An anti-sigma factor antagonist from Leptospira presents a mixed chemical problem. The site is largely helical, with exposed nonpolar side chains, small serines and alanines, and charged groups lying close together. A binder has to cover the greasy parts while accommodating the polar ones.

Target sequence: METKSDPLNQKSNELKFSIENISSSGTLPGPAIIVQIQGDINIFSAKKLKDAFNEAIEKKVYIHLIDLSGVRTMDSSGIATFIGAQNQLSKIAGGGLVLYSLTPQIEKMLELTRLKALFRTASNFSEAIRILSV

Starting design, an 86-residue helical minibinder: SSEEEDIEELERRLIELARSAAREYLPGSEGERIFRRILRRIRRAVREARENAEDLEELRDDIIDIIASEFDELFDRIRRYQAENQ

Co-folded model of the target and the binder:
Amino acid sequence: METKSDPLNQKSNELKFSIENISSSGTLPGPAIIVQIQGDINIFSAKKLKDAFNEAIEKKVYIHLIDLSGVRTMDSSGIATFIGAQNQLSKIAGGGLVLYSLTPQIEKMLELTRLKALFRTASNFSEAIRILSV
Amino acid sequence: SSEEEDIEELERRLIELARSAAREYLPGSEGERIFRRILRRIRRAVREARENAEDLEELRDDIIDIIASEFDELFDRIRRYQAENQ
Repeated sequence: METKSDPLNQKSNELKFSIENISSSGTLPGPAIIVQIQGDINIFSAKKLKDAFNEAIEKKVYIHLIDLSGVRTMDSSGIATFIGAQNQLSKIAGGGLVLYSLTPQIEKMLELTRLKALFRTASNFSEAIRILSV
Repeated sequence: SSEEEDIEELERRLIELARSAAREYLPGSEGERIFRRILRRIRRAVREARENAEDLEELRDDIIDIIASEFDELFDRIRRYQAENQ
């Protein structure tokens, strides 16, 4: 666990994220993780996210709910990392990835790049659950 | 068809995403060199997919697969470069 006293963490919008596991429920086709992200997504922080996605997949958790409410900037490496994760999960029965609670900055970026249509997005957690529940 | 045009636009947008990442994280000539190598692999694989896909849905999926796999290699190369030049 990274300490809060790191001077570089205080001077930059360094990535922090937490992962919550949700047991299989009657509404989801299997177990899920909720990934709550705070900070900027760049090539190094995107690697940390990818490693976490891969660890979940190794544990047979194929439903990934990604909370972007704390993300103000994401560069090309972040977008590409989510495309790769979604592509991998879409090949697995019952698998899927939803991005939710996008900030206006992230929403605008996905629209300007014309890549938003590749993702399933939701305005909040309840909608994200509904999208993946069938 | 408009579906074929959508697939071509998707390919262009994904390739531009890779180009942007290379330019953002690698100095000039190194970024261009790495991107050109990746682009050559993408174009060869997409050409093969266009010859072999049975329908446009399969082609779209193949193109996303091809380019997504190249993202992984590109980002690994960028991270190695930055570690070596820190």

All structures and effects on binding described here come from computation, and none from experiment. Each step makes one substitution in the binder and is compared with the reference, the best design up to that point.

## Step 1: Q82Y

Given Q82Y, the model expects improved binding. The glutamine, in the binder's third helix, rests against the target's F44. Tyrosine keeps that contact and also reaches the target's L8, so the gain plausibly comes from a broad ring covering more nonpolar surface. This variant becomes the reference.

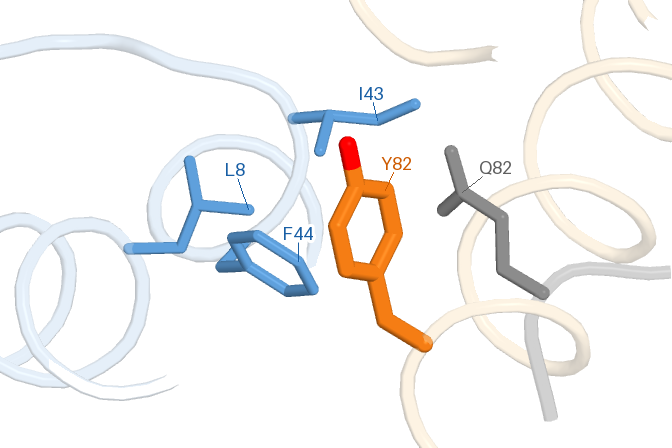
Q82Y beside the target's L8, I43 and F44, with the old side chain in gray, the new one in orange and target residues in blue. Only one of the repeated predictions is pictured each time, with dashes for its possible hydrogen bonds; the discussion ignores those that don't recur across predictions.

## Step 2: Y82E

With Y82E, predicted binding comes out weaker than for the reference. Glutamate still meets the target's F44 but loses L8. A charged group is probably a poorer partner than a ring for these hydrophobic residues, and tyrosine stays.

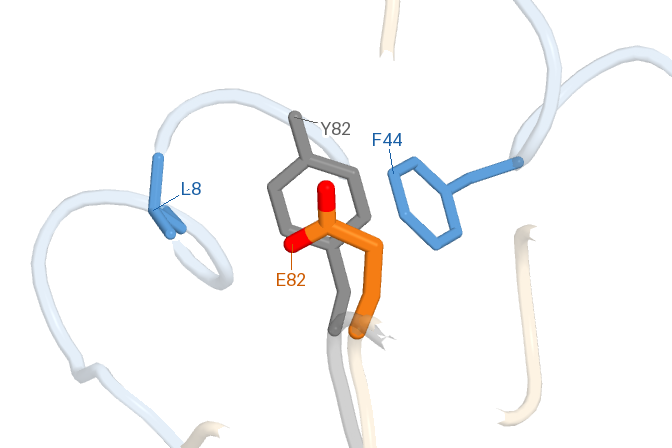
Y82E with the target's L8 and F44.

## Step 3: L17W

When L17W is modeled, the complex is greatly destabilized. This first-helix leucine nestles among the target's S76, I79, A80 and L115. Tryptophan trades A80 for T113, while the binder's Y25 loses its hydrogen bond to the target's I43 backbone and its packing against D75. The large ring seems to disturb the fit well beyond its own position.

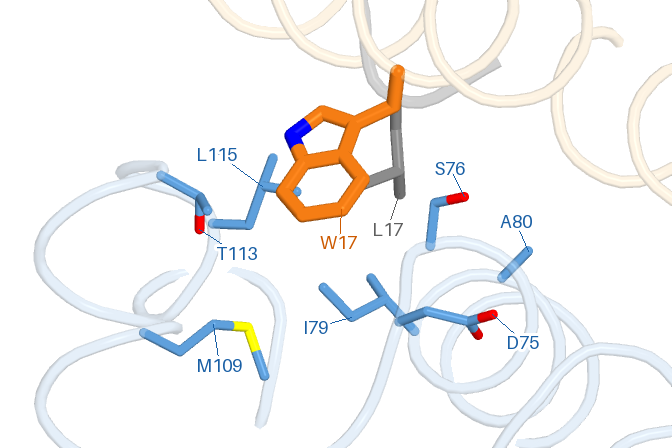
L17W with the target's D75, S76, I79, A80, M109, T113 and L115.

## Step 4: R79P

The R79P variant is predicted to be far less able to bind. Arginine, in the third helix, hydrogen-bonds to the target's I43 backbone and lies along F44 and K47, whereas proline keeps only F44. The binder's F75 also shifts from the target's A80 toward A46, K47 and K50. Proline likely distorts the helix in addition to removing contacts.

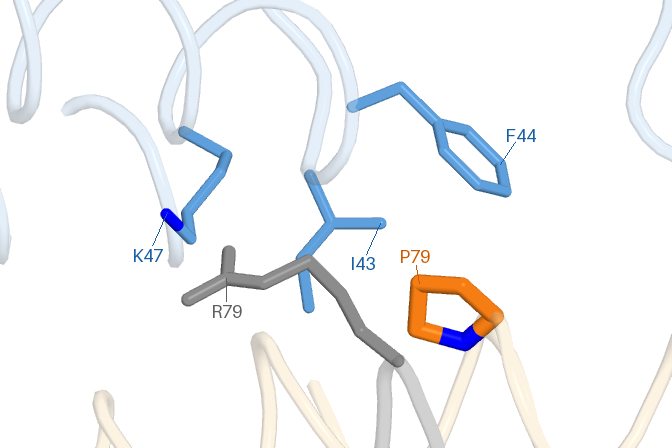
R79P with the target's I43, F44 and K47.

## Step 5: R79F

In the presence of R79F, modeled binding appears diminished. Phenylalanine lies against the target's I43, F44 and K47 but cannot form the hydrogen bond to the backbone. Both replacements lose that bond, suggesting that arginine's polar tip supplies something packing alone does not.

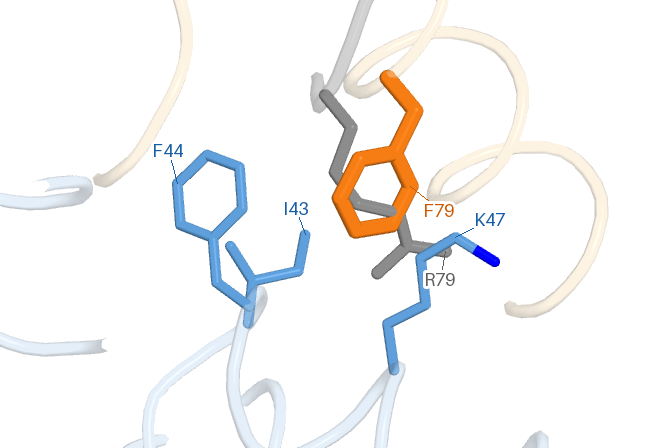
R79F with the target's I43, F44 and K47.

## Step 6: L10F

If L10F is applied, binding is expected to drop sharply. The leucine, early in the first helix, sits against the target's L118. Phenylalanine keeps that contact and adds A117, so the contacts do not explain the loss. A rigid ring may simply be the wrong shape here.

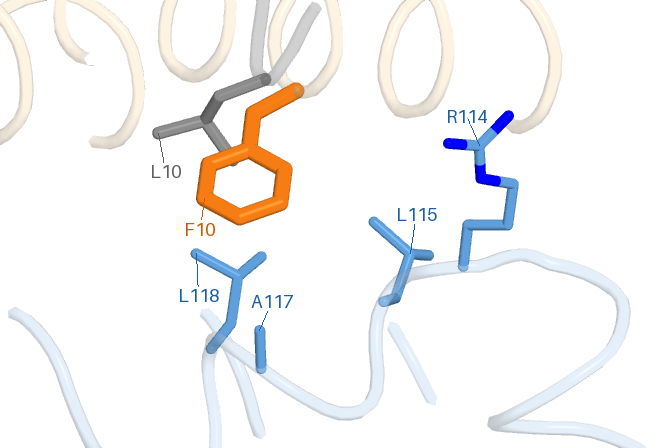
L10F with the target's R114, L115, A117 and L118.

## Step 7: D65M

Given D65M, the model expects weaker binding. The third-helix aspartate forms a hydrogen bond with the target's N87 and a salt bridge with K91, while methionine only grazes them. The cost may lie in placing a long nonpolar chain beside a polar patch, rather than in the lost bonds themselves.

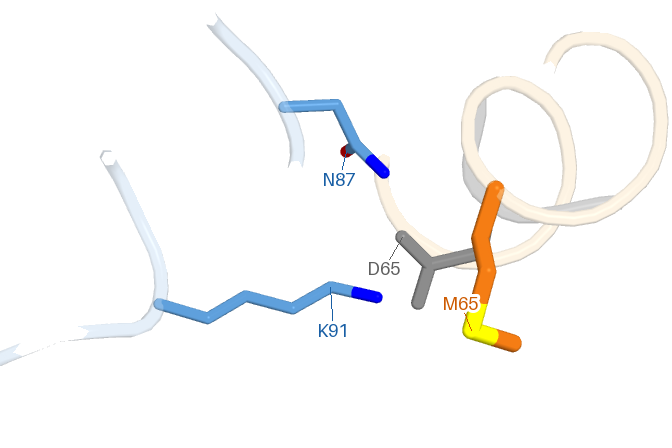
D65M with the target's N87 and K91.

## Step 8: L10A

With L10A, computed binding comes out much weaker than for the reference. Alanine still touches the target's L118, the binder's L14 now meets it too, and the binder's R79 gains contact with the target's I43. These additions evidently do not compensate, perhaps because a methyl group fills too little of leucine's space.

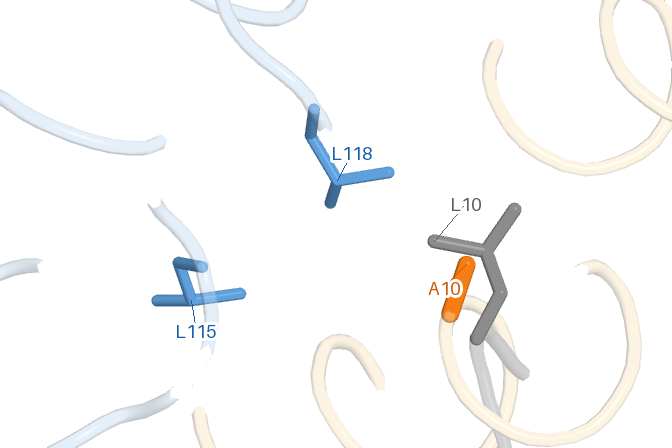
L10A with the target's L115 and L118.

## Step 9: S20V

When S20V is modeled, the complex is essentially unaffected. The first-helix serine only brushes the target's S76. Valine sits more firmly against it, and the backbone of the binder's A21 gains a hydrogen bond to the same residue. The extra contact brings no clear predicted benefit, so serine stays.

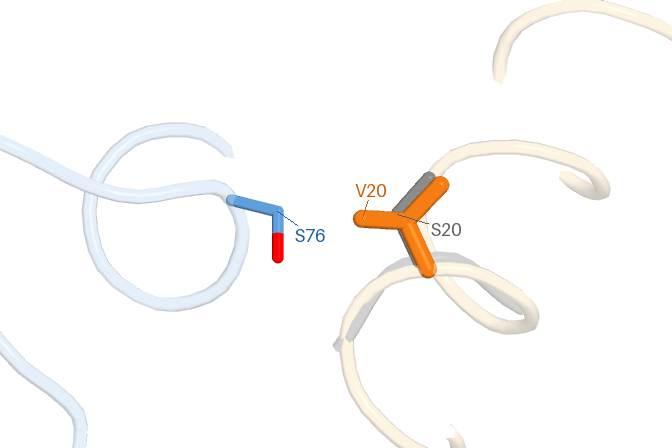
S20V with the target's S76.

## Step 10: L10R

The L10R variant is predicted to be much less able to bind. Arginine maintains contact with the target's L118, and the binder's E24 gains a hydrogen bond to the target's S76, but the new charge sits by a nonpolar patch. With aromatic, small and charged replacements all faring badly, this position seems to need leucine's size and shape as well as its hydrophobicity.

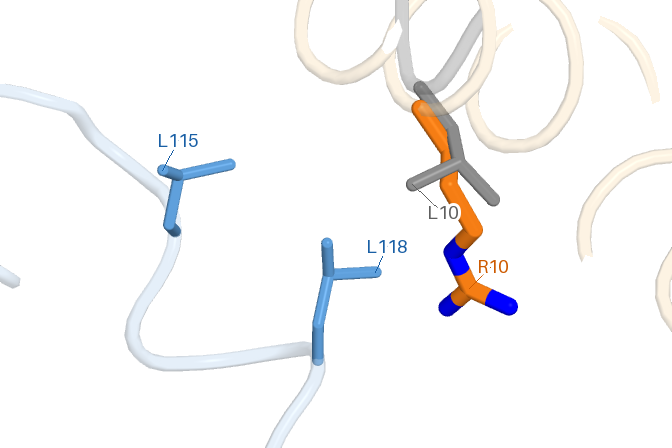
L10R with the target's L115 and L118.

## Step 11: D72E

In the presence of D72E, predicted binding appears unchanged. Both acids form a salt bridge from the third helix to the target's K50, and the longer glutamate also lies against it. A flexible lysine can presumably accommodate either length. Aspartate is retained.

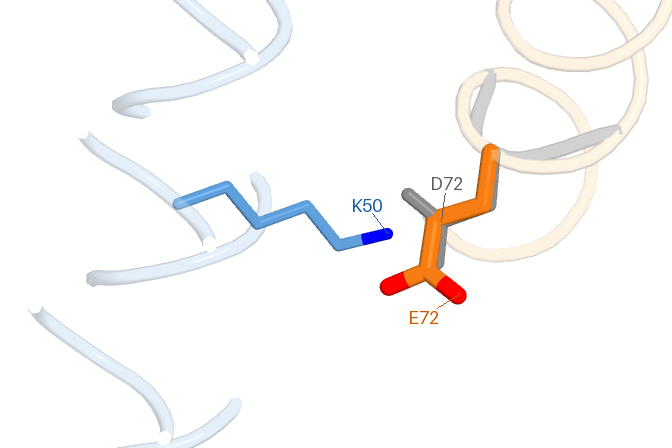
D72E with the target's K50.

## Step 12: D65G

If D65G is applied, binding is expected to stay flat. Glycine gives up both bonds to the target's N87 and K91, leaving only a faint touch on N87. Those bonds therefore seem to add little net benefit, and methionine's penalty more likely reflects its own side chain. The reference keeps aspartate.

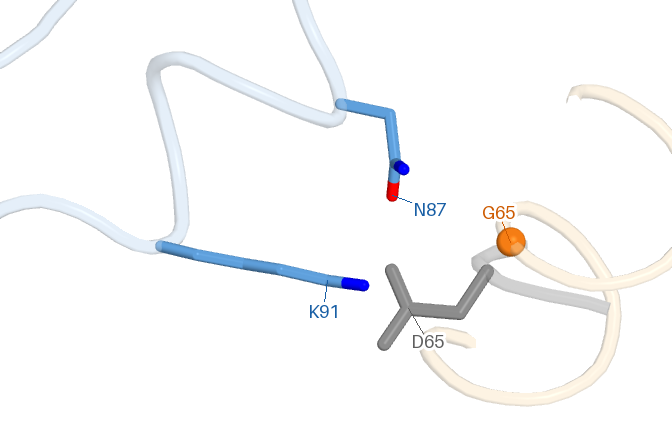
D65G with the target's N87 and K91.

## Step 13: I64F

Given I64F, the model expects greatly diminished binding. Isoleucine, in the third helix, rests on the target's N87, and phenylalanine extends to I83 as well. No lost contact accounts for the result, though the ring may crowd the space between the helices.

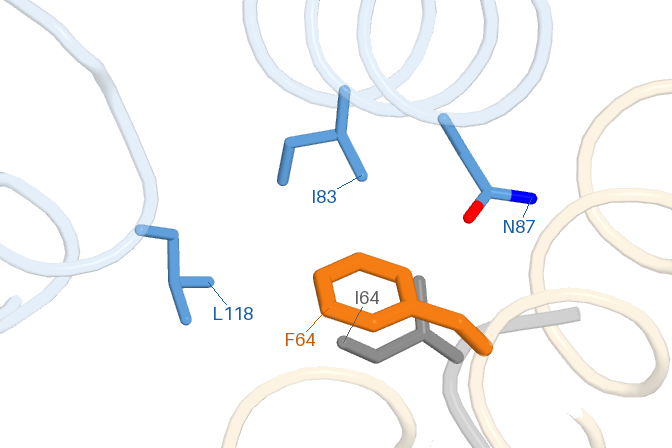
I64F with the target's I83, N87 and L118.

## Step 14: R13K

With R13K, predicted binding comes out weaker than for the reference. Both side chains lie against the target's R114 and L115, and both bring positive charge close to R114. Lysine even adds a hydrogen bond to that residue's backbone, so the contacts leave the loss unexplained. Arginine's flat, delocalized group may be better tolerated beside another arginine.

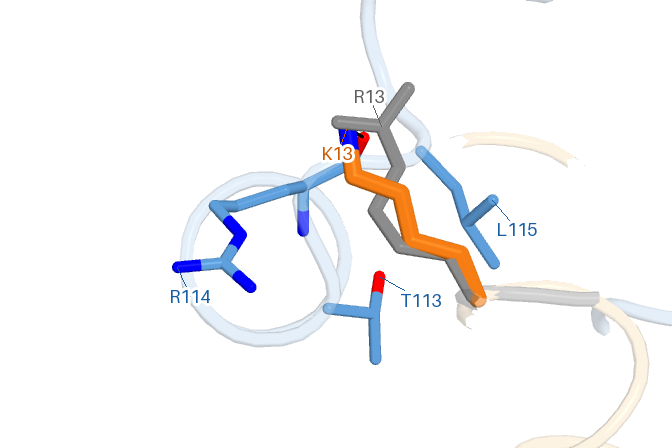
R13K with the target's T113, R114 and L115.

## Step 15: L14I

When L14I is modeled, the complex is strongly destabilized. This first-helix leucine packs against the target's I83. Isoleucine loses that contact and only skims L115, and the binder's R13 comes away from the target's L115 too. Since the two side chains are isomers, the likely cause is branching nearer the backbone, which changes reach and fit.

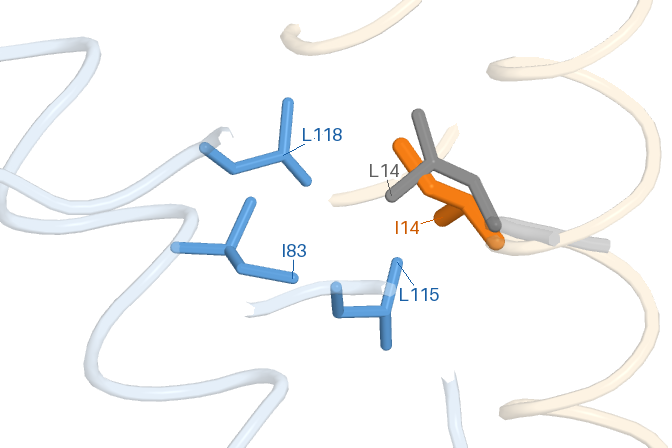
L14I with the target's I83, L115 and L118.

## Step 16: A21I

The A21I variant is predicted to be better able to bind. Alanine, in the first helix, hardly reaches the target's S76 and S77, whereas isoleucine packs against both. The larger side chain appears to fill space left open over these small residues. This design, which also carries Y82, becomes the reference.

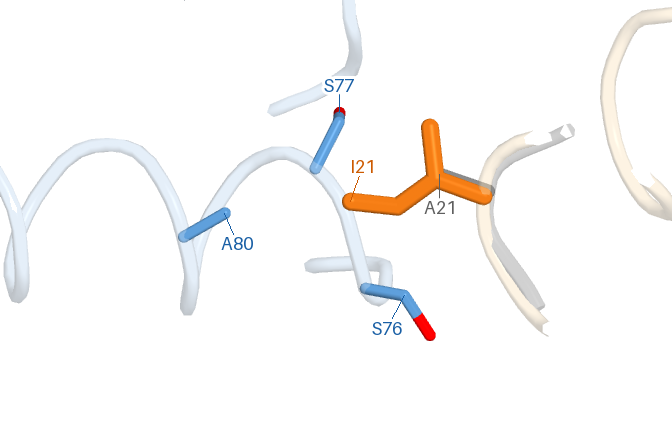
A21I with the target's S76, S77 and A80.

## Step 17: F75E

In the presence of F75E, modeled binding appears about the same. The third-helix phenylalanine contacts the target's I43, S77 and A80, while glutamate keeps only I43. The contacts do not explain why so drastic a change is tolerated, but the ring seems less important than its position suggests. Phenylalanine is retained.

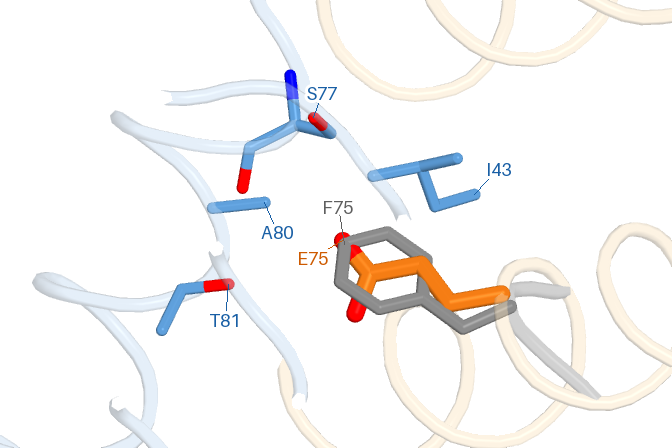
F75E with the target's I43, S77, A80 and T81.

## Step 18: Y25H

If Y25H is applied, binding is expected to go down. Tyrosine, in the first helix, packs against the target's I43 and D75 and hydrogen-bonds to both the I43 backbone and D75. Histidine keeps only the I43 packing, and the binder's F75 loses touch with the target's A80. The shorter ring probably cannot span the distance to those polar partners.

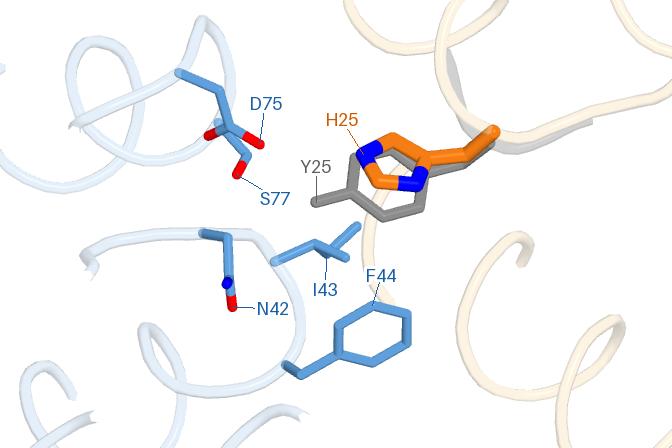
Y25H with the target's N42, I43, F44, D75 and S77.

## Step 19: I64V

Given I64V, the model expects essentially unaltered binding. Valine rests on the target's N87 just as isoleucine does. Set beside the phenylalanine result, this suggests a position that tolerates slight trimming but not a bulky ring. Isoleucine stays.

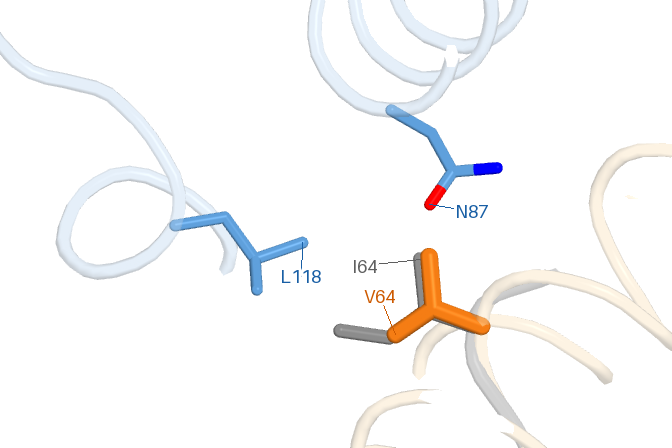
I64V with the target's N87 and L118.

## The resulting design

The best design carries Q82Y and A21I and is predicted to bind far better than the starting one. In its confidently modeled interface, I21 covers the target's S76 and S77, and Y82 rests on the target's F44, although the earlier L8 contact is no longer seen.

Final sequence: SSEEEDIEELERRLIELARSIAREYLPGSEGERIFRRILRRIRRAVREARENAEDLEELRDDIIDIIASEFDELFDRIRRYYAENQ

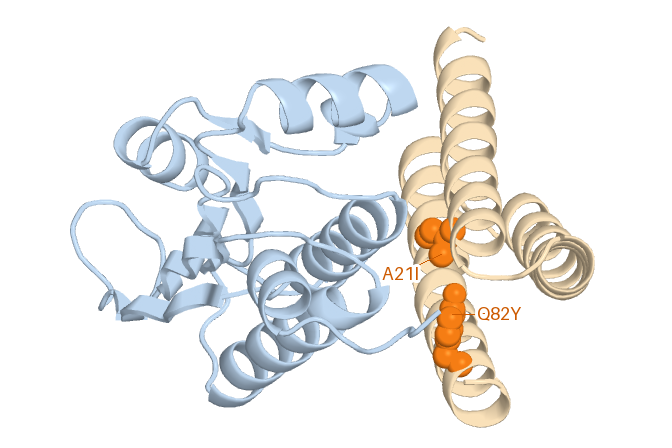
The final complex, with the target in pale blue, the binder in pale orange and the side chains that differ from the start as orange spheres.

## What this target wants

Along the binder's first helix, the predictions favor closely fitted aliphatic side chains: leucines at 10, 14 and 17 against the target's L118, I83, I79 and L115, and isoleucine at 21 over its S76 and S77. Arginine is preferred to lysine at binder position 13. Around the target's I43 and F44, they favor the binder's Y25 and R79, which combine packing with hydrogen bonds to the I43 backbone, and a tyrosine at 82.

Binder position 64 suits a compact branched residue. Positions 20, 65, 72 and 75 each accept a substitution with little predicted effect, and the salt bridge to the target's K91 appears dispensable.

The predictions argue against large rings at binder positions 10, 17 and 64, alanine or arginine at 10, isoleucine at 14, histidine at 25, methionine at 65, proline or phenylalanine at 79, and glutamate at 82. Added bulk is favored where there appears to be room for it, and extra contacts alone are a poor guide to predicted binding.